Scientist: What is the target?

Colleague: A putative acetyltransferase from Cyanophyceae, possibly just one domain of the protein. The binder is a nanobody of 112 residues. All structures and binding outcomes here are predicted from modeled complexes, and none is measured.

Scientist: The target sequence is: MTKPQWATLSTEFIAQARQHLHYQAFVAEVAGTIVGSAGGQRFDGLYPWIFSYSDRQYGYIWGIYVEPDYRHRGIATRLTQLTVEHLRGIGCTRVVLNAAPKARPLYQRLGFIDSNLMQLDLNETKLP

The starting nanobody is: EVQLVESGGGLVQAGGSLRLSCVASGIISDDDTMAWYRQPPGNERDWVATILGDVLFYADSVKGRFTVSRDNAKNTLYLQMNSLEPEDTATYYCWDYRRKIWGQGTLVTVSS

Co-folded model of the target and the binder:
Amino acid sequence: MTKPQWATLSTEFIAQARQHLHYQAFVAEVAGTIVGSAGGQRFDGLYPWIFSYSDRQYGYIWGIYVEPDYRHRGIATRLTQLTVEHLRGIGCTRVVLNAAPKARPLYQRLGFIDSNLMQLDLNETKLP
Amino acid sequence: EVQLVESGGGLVQAGGSLRLSCVASGIISDDDTMAWYRQPPGNERDWVATILGDVLFYADSVKGRFTVSRDNAKNTLYLQMNSLEPEDTATYYCWDYRRKIWGQGTLVTVSS
């Protein structure tokens, strides 16, 4: 994929996410410096079979980050809660995210549970 | 029982500025998480900004234009709104997370 095609595709995705998926970003600041961020949106088309059910309206949280020196002050918890509140408010019934291993206890305390998603790397894996 | 009273709303031209105040009738401290929400006409209430101690949280749509701050000596939460756009038209509410109380709201109208 060339640079112009990638840029065009990325721009169209972001515009659609803001317009149709209720994309919302959240930032945390201390003394004028951004020290954390999160983003959330509805899913659109990337996993159509999982989102075809009327009772399973998925939201996705991505980009949860807090600068190391500002961790353990409740910032990541608050960013996550703000994002979940937004997704609930737009009608999502489930929320998914990819958790870094060290962050799993935080999400578990907020009520997240593991899911059955599995992956296979097709570049290096030889099937029997 | 703590009550929250917002003020400072009004009619302003696009590109203008307003400062909203939320005065609490009781003591608020750095331990209290306080927030601004807004409800555009005919729409749901949207989160705008939150303050917890020295940490400020912003919705992406207002980052760089709005600043939340607190004066604990005056039991007052502020929202400085700059570079206002017609889309910022809403009733703005103050929210206390611990006490779960809202203020009465103050209307901001941004005309093009």
């Amino acid at each position: 994929m060339t640079k112009p095609q990638w840029a065009t595709l990325s721009t169209e995705f972001i515009a659609q996410a803001r317009q149709h998926l209720h994309y919302q970003a959240f930032v945390a600041e201390v003394a004028g410096t951004i020290v954390g961020s999160a983003g959330g949106q509805r899913f659109d088309g990337l996993y159509p079979w999982i989102f075809s059910y009327s009772d399973r309206q998925y939201g996705y949280i991505w980009g949860i980050y807090v600068e190391p020196d500002y961790r353990h002050r409740g910032i990541a918890t608050r960013l996550t809660q703000l994002t979940v509140e937004h997704l609930r408010g737009i009608g999502c019934t489930r929320v998914v995210l990819n958790a870094a291993p060290k962050a799993r206890p935080l999400y578990q305390r907020l009520g997240f549970i593991d899911s059955n998603l599995m992956q296979l790397d097709l570049n290096e894996t030889k099937l029997p | 029982e703590v009550q929250l009273v917002e003020s400072g709303g009004g009619l302003v031209q696009a590109g203008g500025s307003l400062r909203l105040s939320c005065v609490a009738s009781g003591i608020i401290s750095d331990d209290d998480t306080m927030a601004w929400y807004r409800q555009p006409p005919g729409n749901e209430r949207d989160w705008v900004a939150t303050i917890l101690g020295d940490v400020l949280f912003y919705a992406d749509s207002v980052k760089g234009r709005f600043t939340v701050s607190r004066d604990n000596a005056k039991n007052t939460l502020y929202l400085q709104m700059n570079s206002l756009e017609p889309e910022d038209t809403a009733t703005y509410y103050c929210w206390d997370y611990r006490r779960k109380i809202w203020g009465q709201g103050t209307l901001v109208t941004v005309s093009s």

Numbering straight along each chain, without an antibody scheme, where is the site?

Colleague: It centers on a target strand, Q24 to V30, and the neighboring helix carrying I75, R78, L79 and L82. The binder's CDR2 lies along that strand, with backbone hydrogen bonds from L56 to target E29 and from Y58 to target V27. Binder V55, F57 and framework W47 pack against the target, while binder D54, D60 and K63 form salt bridges with target R73, R18 and E29, respectively. Each trial makes swaps in the best binder so far, the parent.

Scientist: So if I introduce D54Q/V55R, does predicted binding go down?

Colleague: Yes, it drops sharply, and no reliable pose emerges. Glutamine lacks the charge that pairs D54 with target R73. Arginine replaces a small hydrophobic group resting on target V30 and I75, and may also repel R73. Either swap could be responsible.

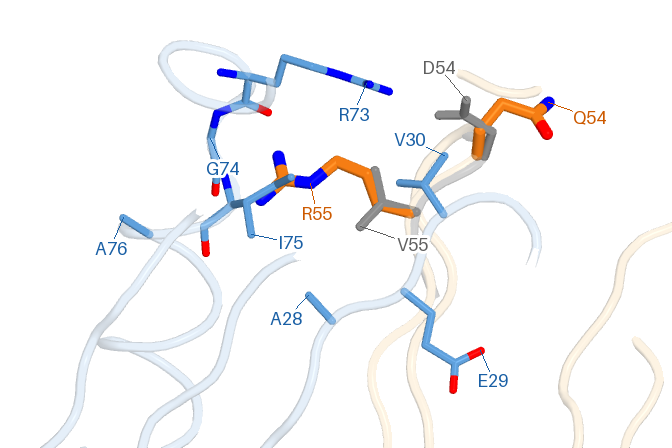
D54Q/V55R laid onto the parent's pose near target V30, R73 and I75, with old side chains gray, new ones orange and target residues blue. The close-ups each come from a single predicted structure, whose polar contacts are dashed; some don't hold up in repeat predictions, and the text doesn't count them.

Scientist: Does D54I/Y97W improve predicted binding?

Colleague: No, it makes it much worse, leaving the placement uncertain. Isoleucine cannot form the salt bridge to target R73. In CDR3, Y97 only grazes target R78, L82 and E85, so the lost charge is the likelier cause, though this pair cannot establish that.

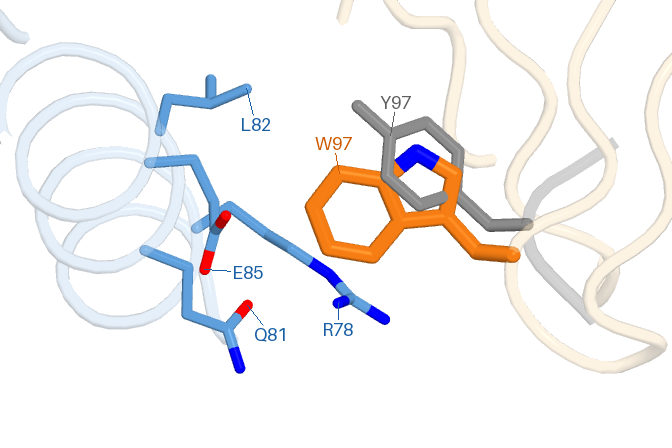
Y97W beside target R78, L82 and E85.

Scientist: Assuming T33N/F57R were built, would it beat the parent?

Colleague: Probably not; it would fall far short, with no dependable docking. T33, in CDR1, merely brushes target R78. F57, however, nestles among target A28, I75, R78, L79 and L82, a largely nonpolar pocket where burying a charge is likely costly.

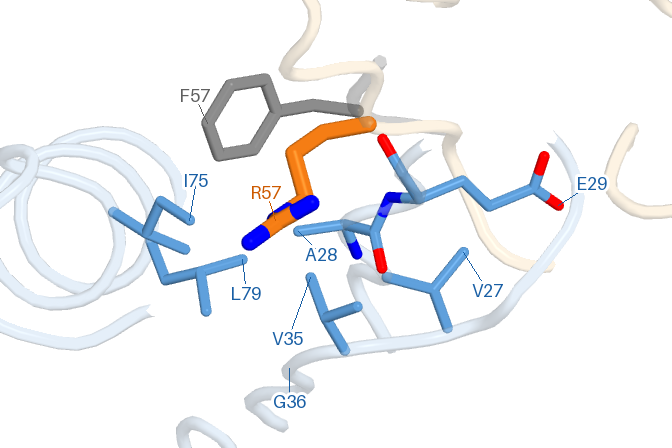
F57R laid onto the parent's pose near target A28, I75 and L79.

Scientist: If I introduce T33Y/R98G, does binding go down?

Colleague: Yes, it is predicted to drop. The larger Y33 now packs against target R78, while position 98 in CDR3 has no lasting target contact before or after. The contacts don't explain the loss, although glycine might loosen the loop.

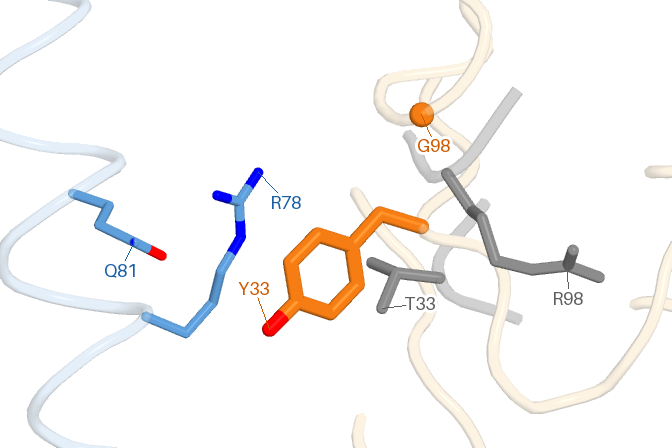
T33Y/R98G with target R78 and Q81.

Scientist: Does L56N/Y97W improve binding?

Colleague: No, it is predicted to make binding worse. N56 keeps the hydrogen bond to target E29, which uses only backbone atoms. W97 still skims target R78 and E85 but no longer L82. Asparagine favors strands less than leucine does, which may matter, but neither swap is isolated.

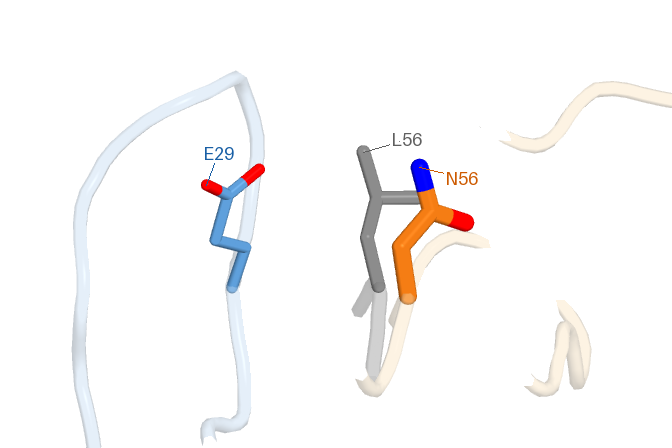
L56N beside target E29.

Scientist: Would a Y58F/Y97R variant beat the parent?

Colleague: Probably not; they'd be about even. F58 retains the backbone bond to target V27 and the packing on E29, but stops packing against V27. R97 puts a positive charge near target R78, and binder K63 loses its bridge to E29. These changes appear tolerable together.

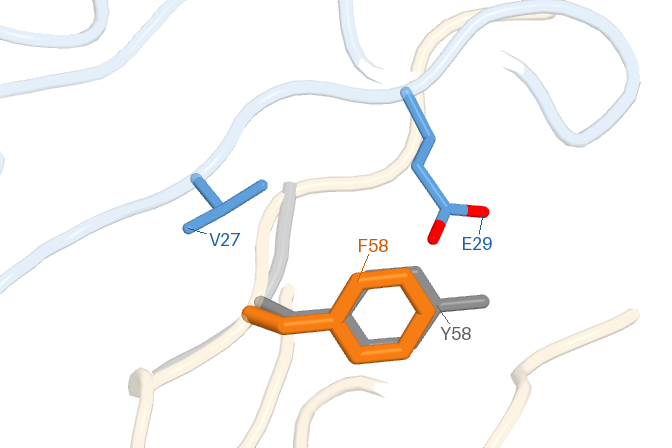
Y58F beside target V27 and E29.

Scientist: And if I introduce F57W/A59Q, does binding go down?

Colleague: Yes, steeply in the prediction, and the complex cannot be placed with confidence. Tryptophan may be too bulky for the pocket holding F57. Glutamine also adds bulk where A59 lightly touches target Q24 and A25, so crowding at either position is plausible.

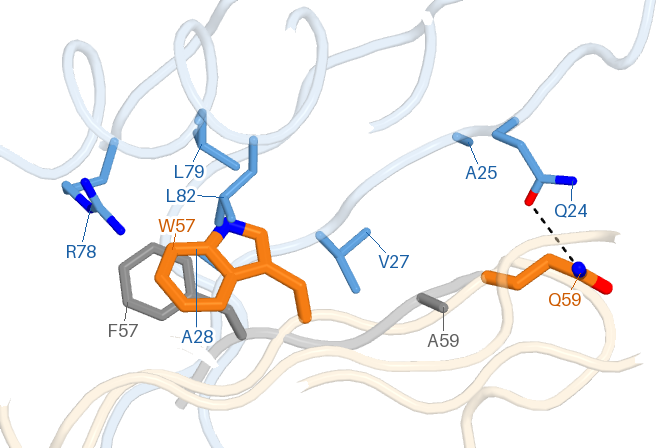
F57W/A59Q near target Q24, A25, A28, L79 and L82.

Scientist: Does T33A/F57D improve predicted binding?

Colleague: No, it makes it far worse, without a credible pose. Alanine trims a marginal contact with target R78. Aspartate at 57 might seem a partner for that arginine, but it is short and charged, probably a poor substitute for a ring against target I75, L79 and L82.

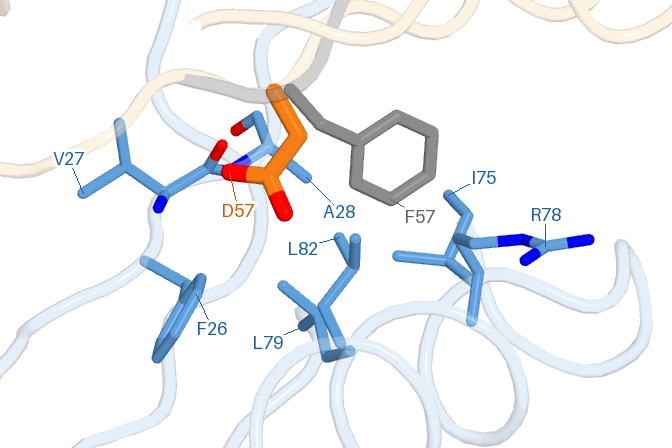
F57D laid onto the parent's pose among target I75, R78, L79 and L82.

Scientist: Assuming F57L alone were built, would it beat the parent?

Colleague: Probably not; it would fall well short, with no trustworthy pose. This single swap shows that being hydrophobic is not enough at 57. Leucine presumably cannot fill the space between the target's strand and helix as a flat aromatic ring does.

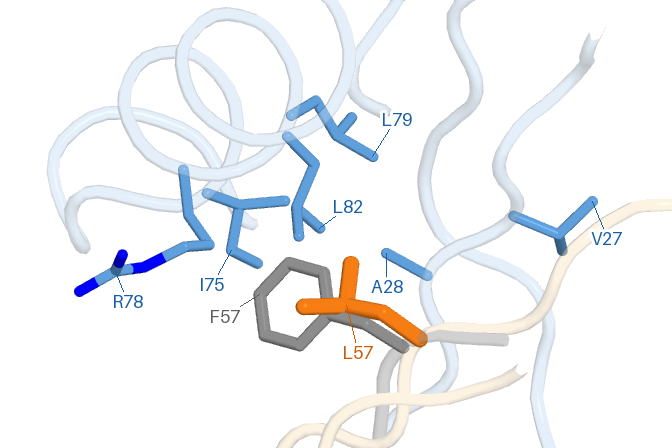
F57L near target A28, I75, L79 and L82.

Scientist: If I introduce only D54G, does predicted binding go down?

Colleague: Yes, heavily, and the docking becomes unreliable. Here the loss belongs to position 54. Glycine removes the carboxylate that meets target R73 and adds flexibility. Since the glutamine and isoleucine variants also fare badly, the missing salt bridge is the simplest inference.

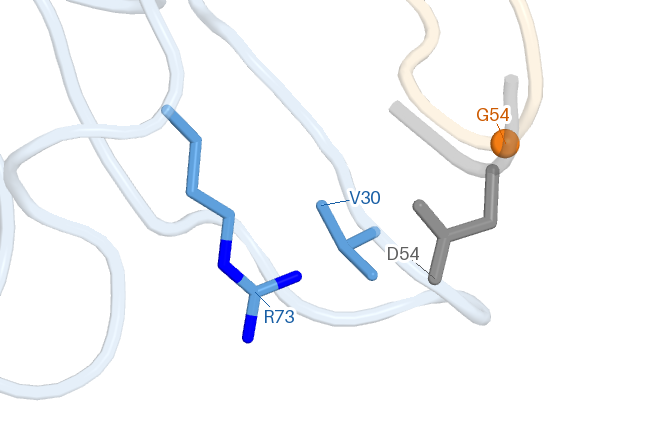
D54G near target V30 and R73.

Scientist: Does F57Y improve binding?

Colleague: Yes, it is predicted to. Y57 keeps the ring against target A28, R78, L79 and L82, though the packing with I75 goes. Tyrosine preserves phenylalanine's shape, and its hydroxyl may suit the pocket's rim, but no new contact accounts for the gain. The F57Y variant becomes the parent.

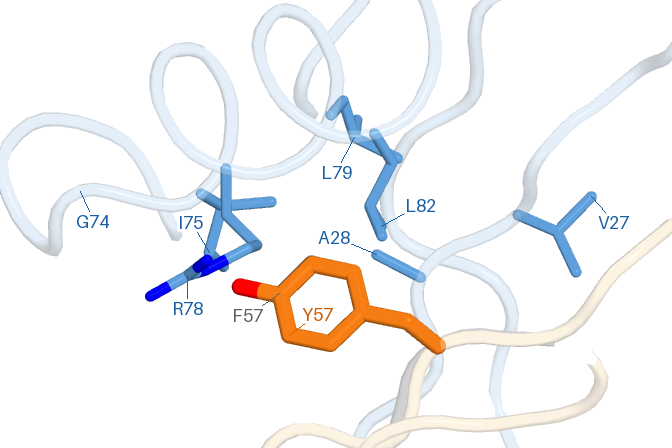
F57Y among target A28, I75, R78, L79 and L82.

Scientist: Would T50Y/Y97A, if built, beat this new parent?

Colleague: Most likely, yes. In CDR2, T50 scarcely reaches target L82, whereas Y50 packs against it. A97 gives up the tyrosine's faint contacts. The binder's framework also engages the helix: Y37 packs and hydrogen bonds with target E85, and D46 bonds to target H86. Meanwhile, binder Y58 stops packing on E29, and D60 loses a hydrogen bond to target Q24. Shrinking 97 may make room for the ring at 50, but the credit is shared. Both swaps carry forward.

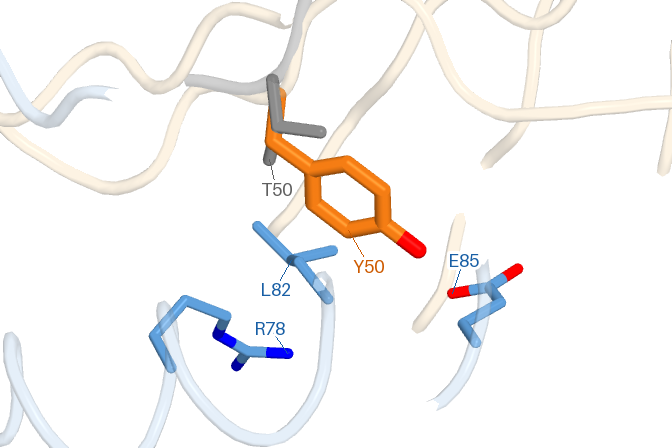
T50Y beside target R78, L82 and E85.

Scientist: So if I introduce Y50T/V55T, does binding go down?

Colleague: Yes, the predicted drop is large, with no settled pose. Threonine at 50 removes the ring from target L82, now without Y97 nearby. At 55 it keeps valine's shape but brings a hydroxyl to the nonpolar V30 and I75 of the target. Both plausibly weaken hydrophobic packing.

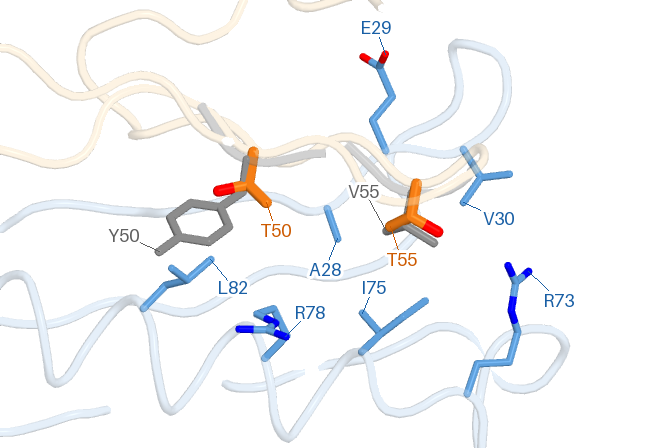
Y50T/V55T laid onto the parent's pose near target V30, I75 and L82.

Scientist: Does D54A/Y57V improve predicted binding?

Colleague: No, it makes it far worse, and the binder's position is unresolved. Alanine cannot pair with target R73, and valine is probably too small to span the pocket from target A28 to L82. Both positions have already proved sensitive to single swaps.

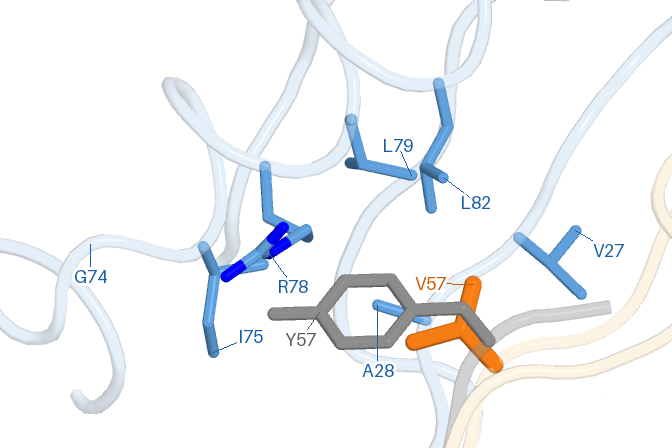
Y57V laid onto the parent's pose near target A28, R78, L79 and L82.

Scientist: Assuming T33S/Y58R were built, would it beat the parent?

Colleague: Probably not; it would fall short. R58 keeps the backbone bond to target V27, packs on V27 and E29, and forms a salt bridge with E29. But S33 loses its light touch on target R78, and binder Y37 and D46 let go of target E85 and H86. The gains along the strand apparently fail to offset the losses along the helix.

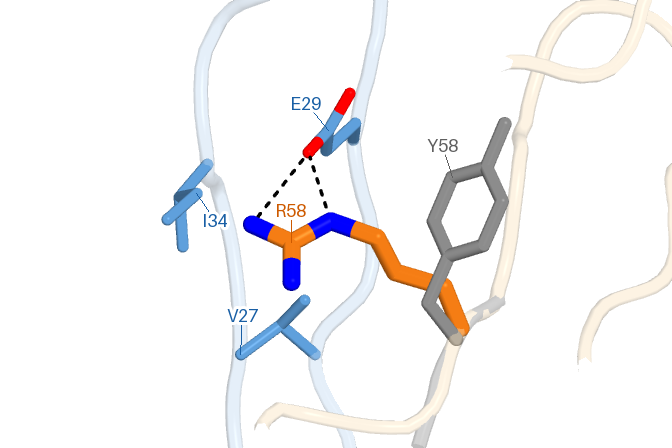
Y58R beside target V27, E29 and I34.

Scientist: If I introduce T33Y/D54Y, does predicted binding go down?

Colleague: Yes, by a wide margin, and no convincing pose remains. T33 has only a slight contact with target R78, and an earlier variant with Y33 still docks. That points toward position 54, where a neutral ring cannot reproduce the salt bridge to target R73.

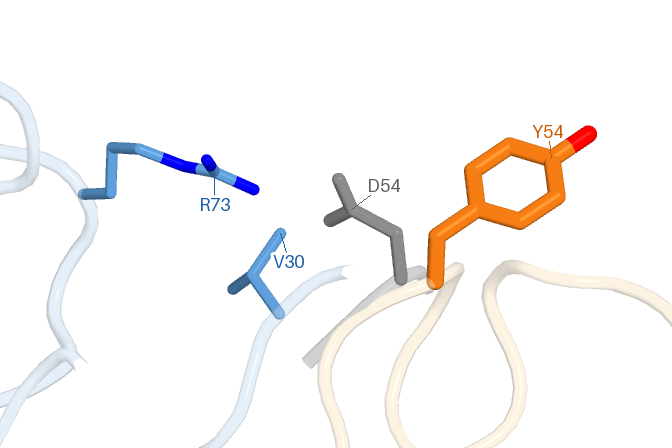
D54Y laid onto the parent's pose near target V30 and R73.

Scientist: Does L52E/Y58M improve binding?

Colleague: Yes, according to the prediction. L52, in CDR2, hardly touches target R78, whereas E52 forms a salt bridge with it, and binder Y50 now packs on R78 too. M58 preserves the backbone bond to target V27, though binder K63 stops packing there. The new charge pair is an appealing explanation, but neither swap appears alone. Both join the parent.

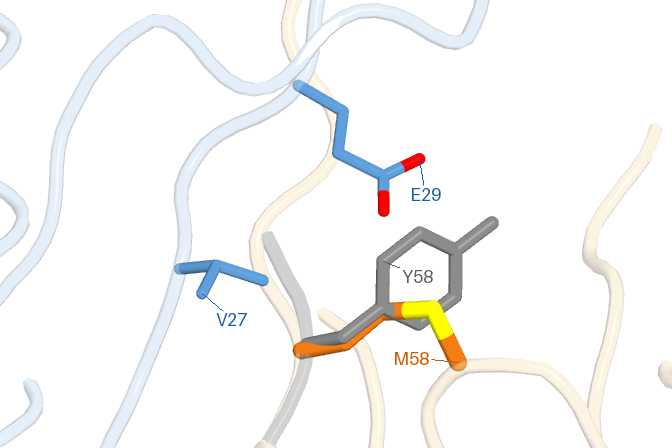
Y58M beside target V27 and E29.

Scientist: Would a Y50F/Y57F variant beat that parent?

Colleague: Probably not; it would fall far short. Both rings keep their packing partners, and F57 regains target I75. Binder M58 and K63 even add packing on target E29 and V27. Yet binder Y37 and D46 lose target E85 and H86. Removing the two hydroxyls may shift how the binder sits, and the result agrees with the earlier preference for tyrosine at 57.

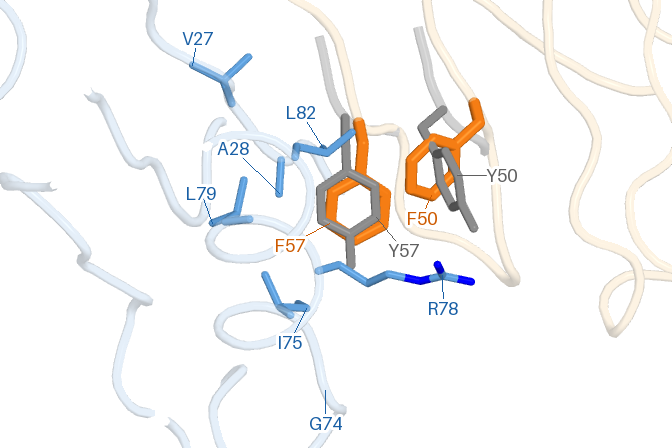
Y50F/Y57F near target A28, I75, R78, L79 and L82.

Scientist: And if I introduce Y50F/Y57H, does binding go down?

Colleague: Yes, it is predicted to fall greatly, leaving no clear pose. F50 drops the hydroxyl from the ring lying on target R78 and L82, while histidine offers the pocket a smaller, more polar ring. The preceding variant still docks with F50, so histidine probably costs the pose.

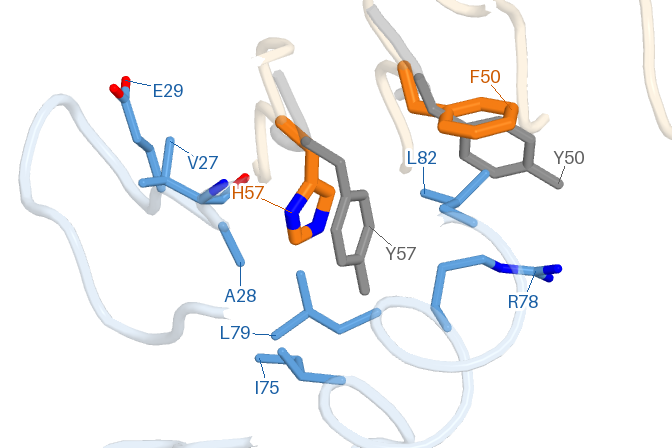
Y50F/Y57H laid onto the parent's pose near target A28, R78, L79 and L82.

Scientist: Which design comes out best overall?

Colleague: The one carrying T50Y/L52E/F57Y/Y58M/Y97A. It is predicted to bind far better than the start, with a confidently modeled interface.

Its sequence is: EVQLVESGGGLVQAGGSLRLSCVASGIISDDDTMAWYRQPPGNERDWVAYIEGDVLYMADSVKGRFTVSRDNAKNTLYLQMNSLEPEDTATYYCWDARRKIWGQGTLVTVSS

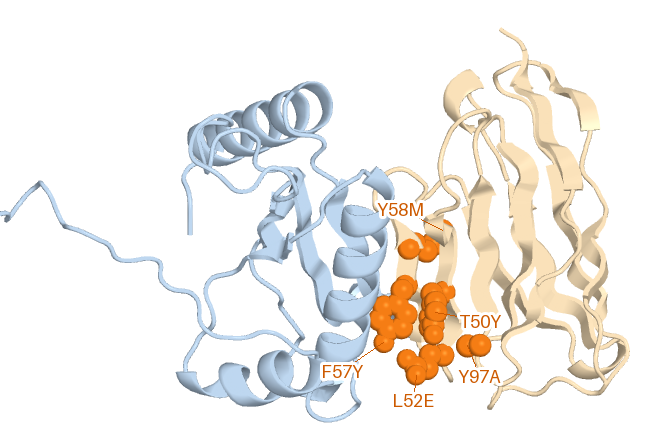
The whole final complex, with the target pale blue, the binder pale orange and side chains that differ from the start as orange spheres.

Scientist: So what does this target want from a binder?

Colleague: The predictions favor a CDR2 paired with the target strand through the backbone of binder positions 56 and 58, with some freedom in the side chain at 58. Position 57 needs a six-membered aromatic ring, preferably tyrosine, between target A28 and the helix. Aspartate at 54 should face target R73, and a small nonpolar residue at 55 suits target V30 and I75.

The favored combinations also have tyrosine at 50 against target R78 and L82, alanine at 97, and glutamate at 52 pairing with R78. In the framework, W47 packs on target F26 and L82, D60 and K63 bridge to target R18 and E29, and Y37 and D46 hydrogen bond to target E85 and H86.

The predictions disfavor neutral replacements at 54, and charged, aliphatic or differently sized side chains at 57. Avoid, too, gaining contacts along the target's strand at the price of the framework's hold on its helix.